Student: The target is a phage tail assembly protein from Spirochaetales.

Target sequence: MKTFYLKHPVSLGERTITELTLQDPHVRHLMRTDAYGVNTIAADVALCSALSGESEALLANLHIEDWALIRVELQKIYAVFFGVKAEMENNADEQNPTKAAD

Starting minibinder: SEDEREIERILRRFRKRARKRVRKIERLAKRLPPEEERDALILARVIVKHAEGFAAQSGDPEIARQYTDGGVKALDAVIEAIKKALA

Modelled complex:
Amino acid sequence: MKTFYLKHPVSLGERTITELTLQDPHVRHLMRTDAYGVNTIAADVALCSALSGESEALLANLHIEDWALIRVELQKIYAVFFGVKAEMENNADEQNPTKAAD
Amino acid sequence: SEDEREIERILRRFRKRARKRVRKIERLAKRLPPEEERDALILARVIVKHAEGFAAQSGDPEIARQYTDGGVKALDAVIEAIKKALA
């Protein structure tokens, strides 16, 4: 389970969210991607919808800055499902973000 | 390039391994209730599609090998889950 605190709150209709929680991934969540091409934004949004319980329409309104962080987690989920270790090495973008804030 | 040729060999091997397992899933799943059969077939399709697609797009034979081996392992897990459900 991982929670993202959105820099840019996102809305659809009367629903507004300021955070997005991805549940622990199960096989049924991957099944939600069946309608979409592999490694597409649409497939990633479908997986995110399955894990968060938010509609694909609401998630399509996410700011790309927030989406970029969420995508990293989705890619880790794919890699874990298939047992791929090399995808885990792409966390270098997290080096010292806290120091920059200080 | 040599890496592209190696990835294509990995994909050809995966397709053979996957086809064998998908056929077994199809045979076993016919003995499940209809909704469970449908879910098993969708899952098998998603596994093959993603393993093949990520491997083909990887540009790296080692990553391609990991995705395809993981795909085979995932298909075997589906087979075992169906067998337990039928037991």

Tutor: Every structure and outcome here is a computed prediction, with no binding measurements behind it.

Student: The first step is I63→T, in the binder's helix 3, where isoleucine only grazes the target's A86 and E87. What happens?

Tutor: The modelled interface deteriorates, so the starting design remains our template, the best design so far. Threonine makes no lasting target contact. Such faint contacts hardly explain the loss, though threonine's poorer fit in helices may contribute.

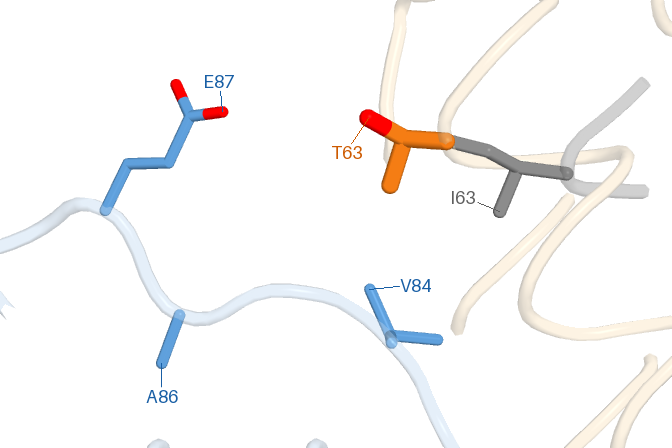
I63→T beside target V84, A86 and E87, with the old side chain gray, the new one orange and target residues blue. In every panel, a dashed line is a polar contact in that particular model; the text follows the consensus of the predictions, so the two can differ.

Student: What about F54→H in helix 2? The phenylalanine lies against the target's V38, N39 and Y78.

Tutor: This change is predicted to be helpful and enters the template. Histidine still rests on V38 and Y78 and now hydrogen-bonds to N39. A smaller, more polar ring may suit this partly polar spot, even though binder K49 loses its salt bridge to target D34.

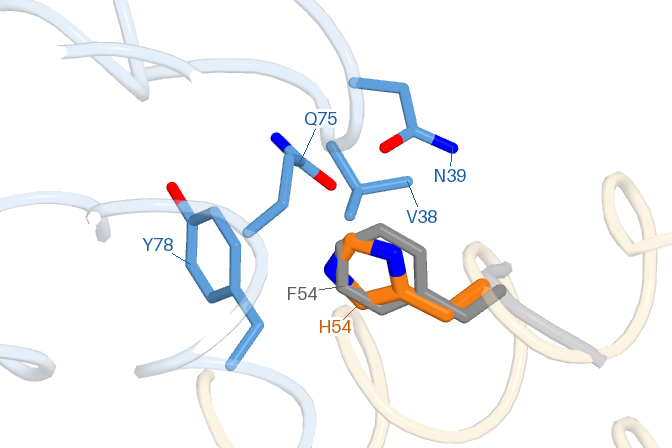
F54→H with target V38, N39, Q75 and Y78.

Student: And H54→L, replacing the ring that touches V38 and Y78 and bonds to N39?

Tutor: The modelled interface improves again, and L54 is carried forward. Leucine gives up V38 and N39 and nestles against the target's Y78 and F82. The hydrogen bond is apparently dispensable when a nonpolar side chain fits those aromatic rings.

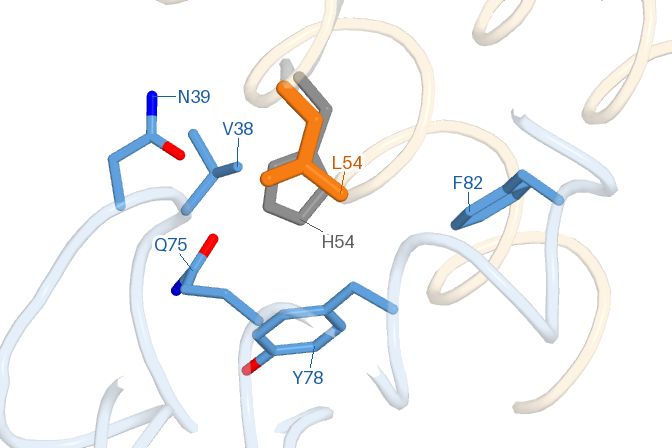
H54→L with target V38, N39, Y78 and F82.

Student: Earlier in helix 2, I42 leans on the target's M31 and D34. How does I42→V fare?

Tutor: It is predicted to be harmless but brings no gain, so the template keeps I42. Valine reaches the same residues, suggesting that isoleucine's extra carbon adds little.

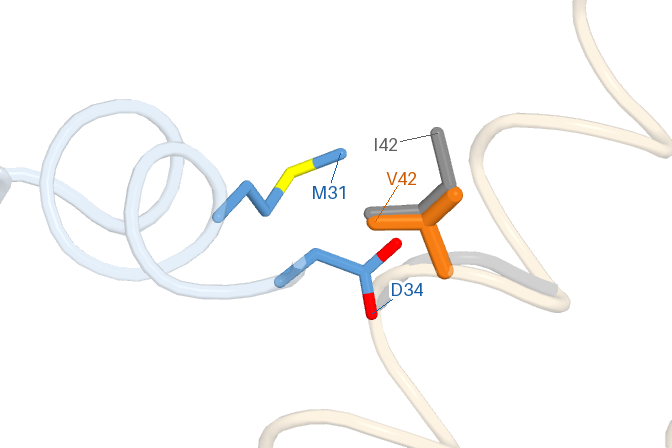
I42→V with target M31 and D34.

Student: Binder I47 sits against target F81. What does I47→L do?

Tutor: The modelled interface is about as good as before, and I47 stays. Leucine meets the target's F82 instead, probably trading one hydrophobic contact for a similar one.

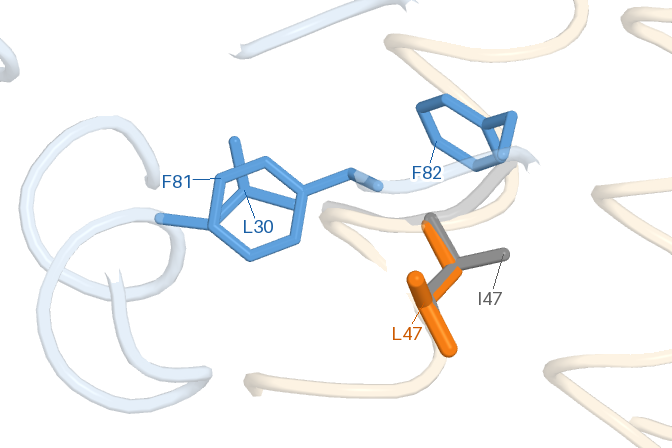
I47→L with target L30, F81 and F82.

Student: In helix 3, G71 just brushes target F82. What comes of G71→Y?

Tutor: The variant is expected to be a much weaker binder and is dropped. It has no reliably predicted placement on the target, so there are no new contacts to read. Glycine may mark a space too tight for a ring.

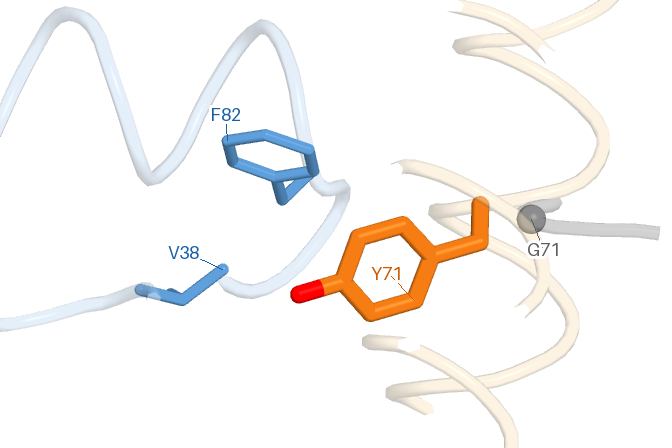
G71→Y with target V38 and F82.

Student: Back in helix 2, H50 touches the target's L30, Y78 and F82 and hydrogen-bonds to T33. How about H50→Y?

Tutor: That is predicted to be harmful, and the template is unchanged. Tyrosine keeps those contacts and adds packing against T33 and V38, but the backbone of binder G53 loses a hydrogen bond to target N39. The bigger ring may fit awkwardly, though the contacts leave the cause uncertain.

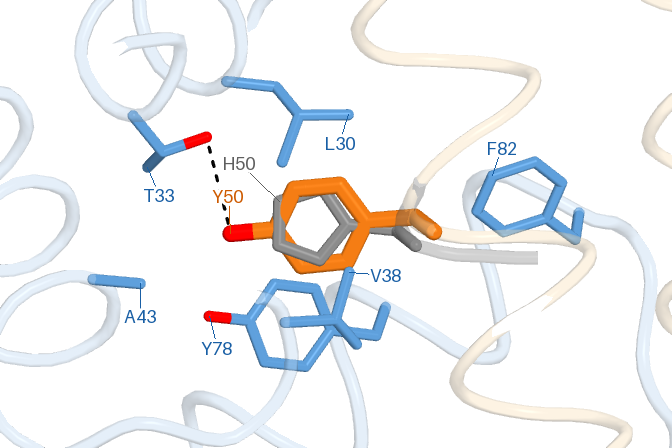
H50→Y with target L30, T33, V38, Y78 and F82.

Student: And H50→R, replacing that same histidine among L30, T33, Y78 and F82?

Tutor: The modelled interface improves greatly, and R50 joins the template. Arginine hydrogen-bonds to the target's T33 side chain and the backbone of T33, Y36 and G37, while lying along T33, A43 and F82. Binder K49 also regains its salt bridge to D34. Arginine's long stem and hydrogen-donating tip probably suit a site with a nonpolar wall and available backbone oxygens. The G53 bond disappears here too, so its loss alone is unlikely to explain tyrosine's result.

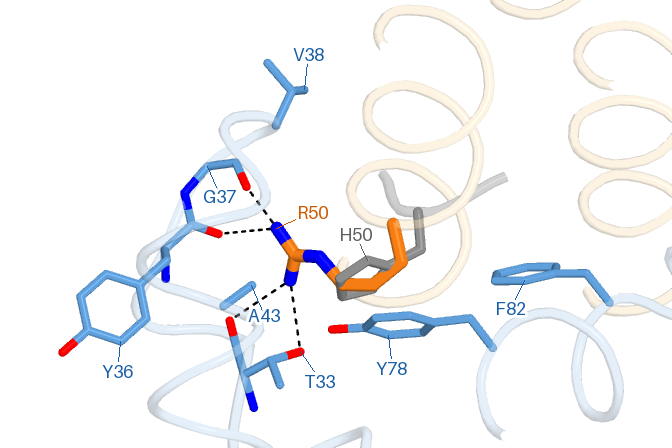
H50→R with target T33, Y36, G37, A43 and F82.

Student: R45, in the same helix, forms a salt bridge with target D34. What follows from R45→L?

Tutor: This is predicted to be very harmful, so R45 stays. Leucine finds no stable contact with the target. The binder also loses the K49 bridge to D34 and the R50 hydrogen bonds to T33, which suggests that R45 steadies a whole polar network.

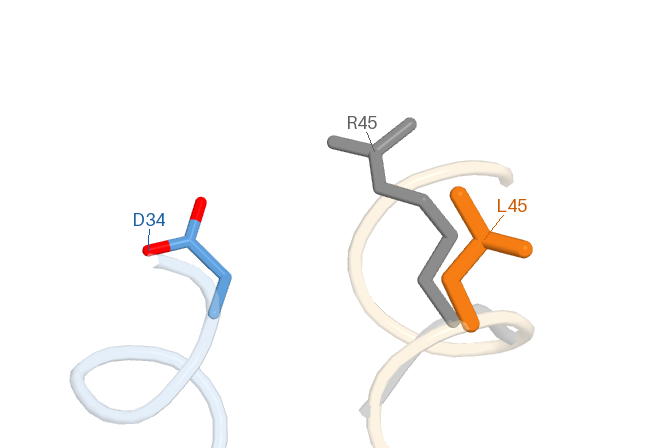
R45→L with target D34.

Student: What about L54→T, where leucine rests on the target's Y78 and F82?

Tutor: The modelled interface deteriorates sharply, and the template keeps leucine. No dependable binding arrangement emerges. Threonine may be too short to cover Y78, which phenylalanine, histidine and leucine all reach.

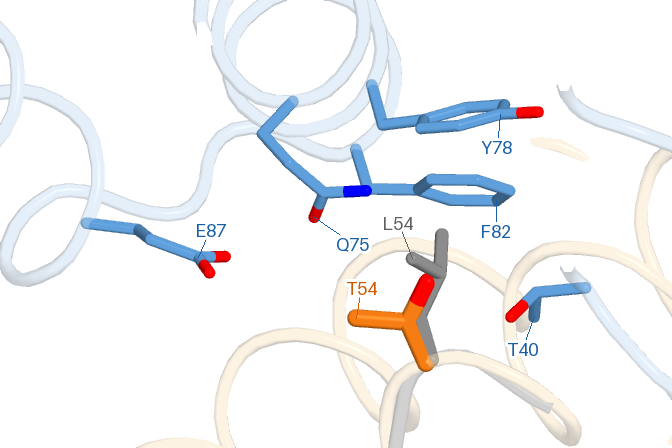
L54→T overlaid on the template's pose, with target T40, Q75, Y78 and F82.

Student: Binder A51 also touches target F82. How does A51→F turn out?

Tutor: We expect a far weaker binder, so the change is left out. The prediction cannot place this variant with confidence. With alanine already against F82, a full ring probably has too little room.

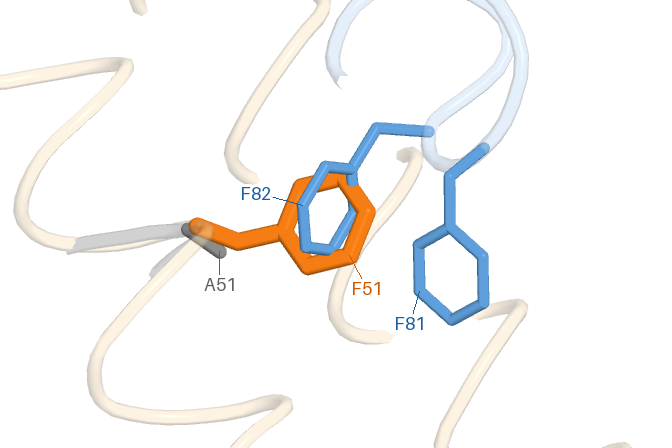
A51→F overlaid on the template's pose, with target F81 and F82.

Student: In helix 3, A74 only skims target F81. What does A74→V give?

Tutor: The predicted effect is neutral, and A74 remains. Valine makes fuller contact with F81, but extra packing there seems to count for little.

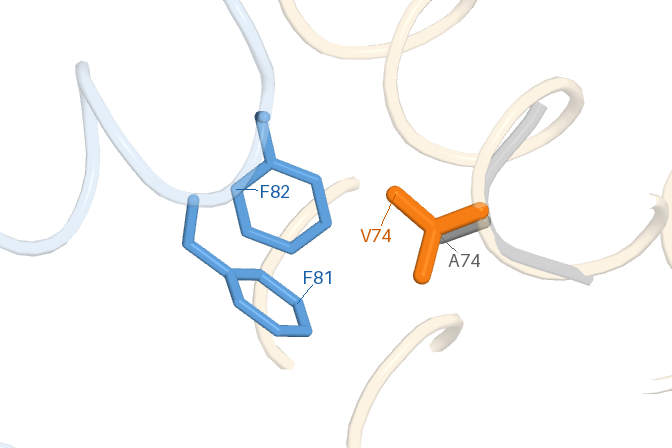
A74→V with target F81 and F82.

Student: V46 in helix 2 contacts the target's L30, M31 and D34. What about V46→A?

Tutor: The modelled interface holds roughly steady, and the template retains valine. Alanine touches only D34, and binder R50 loses its bond to the Y36 backbone. New packing of binder R45 against D34 and R50 against L30 may compensate.

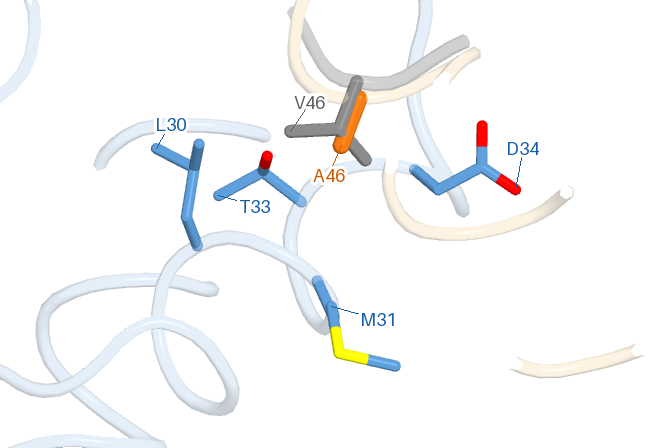
V46→A with target L30, M31, T33 and D34.

Student: Next is R50→L. The arginine bonds to the target's T33, Y36 and G37 and lies against A43 and F82. What is the result?

Tutor: A weaker binder is expected, so R50 stays. Leucine settles against the target's Y78 and F82 but cannot hydrogen-bond through its side chain. Alongside histidine and tyrosine, this suggests that the site rewards a polar tip able to reach the target's loop backbone.

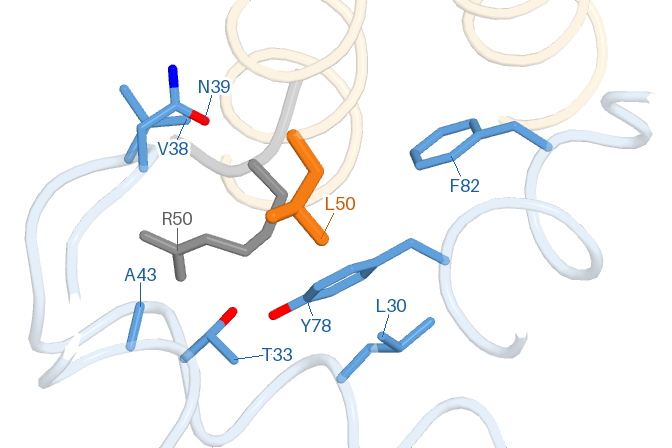
R50→L with target T33, V38, A43, Y78 and F82.

Student: Binder E52 rests against V38 in that target loop. What does E52→M do?

Tutor: It is predicted to be harmless, with no advantage, and E52 is kept. Methionine touches V38 as well, so the charge seems unimportant to this contact.

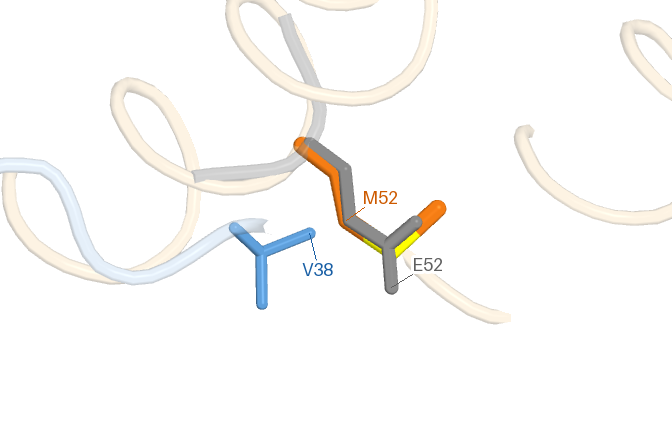
E52→M with target V38.

Student: And L54→Y, in place of the leucine on the target's Y78 and F82?

Tutor: Predicted binding is about the same, so L54 stays. Tyrosine leaves F82, lies against the target's T40, Q75 and Y78, and hydrogen-bonds to D44. Those new contacts may offset the lost one, with the hydroxyl offering a bond that the original phenylalanine cannot make.

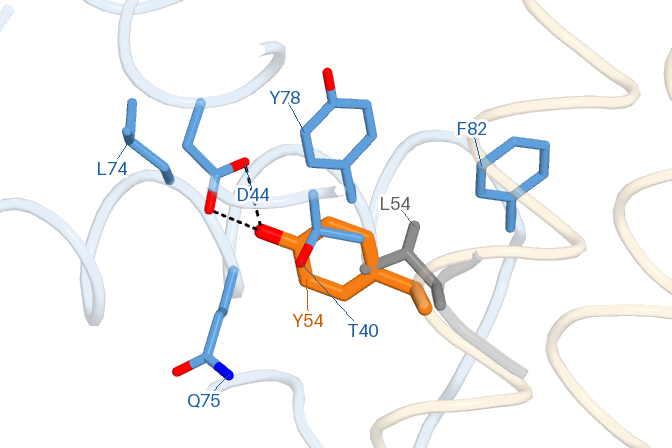
L54→Y with target T40, D44, Q75, Y78 and F82.

Student: What happens with A51→V, where the alanine meets target F82?

Tutor: The modelled interface neither improves nor deteriorates appreciably, and A51 remains. Valine still touches F82, while binder I47 shifts from F81 to F82. The site seems to absorb a modest increase in size, though not a phenylalanine.

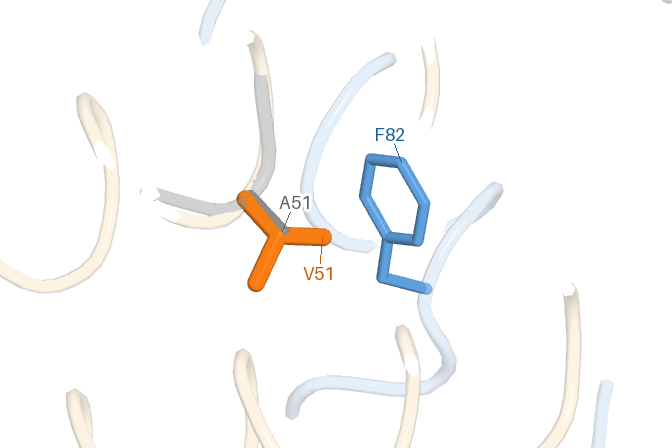
A51→V with target F82.

Student: Which design is best overall?

Tutor: The template carrying H50→R and F54→L, the latter reached by way of histidine. It is expected to be a much stronger binder than the starting design, and its interface is predicted with confidence.

Final sequence: SEDEREIERILRRFRKRARKRVRKIERLAKRLPPEEERDALILARVIVKRAEGLAAQSGDPEIARQYTDGGVKALDAVIEAIKKALA

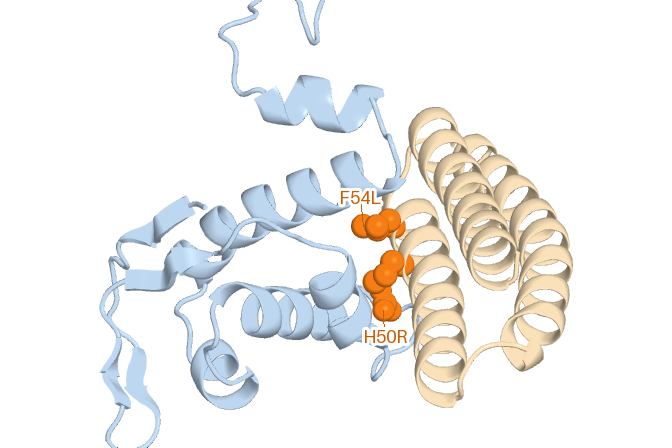
The whole final complex, with the target pale blue, the binder pale orange and side chains that differ from the start as orange spheres.

Student: So what does this target want from a binder?

Tutor: The predictions favor a helix that pairs a polar network with well-fitted hydrophobic packing. On the polar side, they favor arginine at binder position 50, reaching the target's T33 and the backbone of Y36 and G37, and arginine at 45, joining binder K49 in salt bridges to target D34. At binder position 54, they favor leucine against the target's Y78 and F82, or tyrosine reaching from Y78 to D44.

Binder positions 42, 46, 47, 52 and 74 tolerate the replacements tried, without gaining from them. Binder D39, L43, Q57, Q66 and Y67 also contact the target, but their importance is untested.

The predictions argue for keeping binder positions 51 and 71 small, since aromatic rings there probably crowd the area around target F82. They also disfavor threonine at 54 or 63, tyrosine at 50, and leucine in place of either R45 or R50.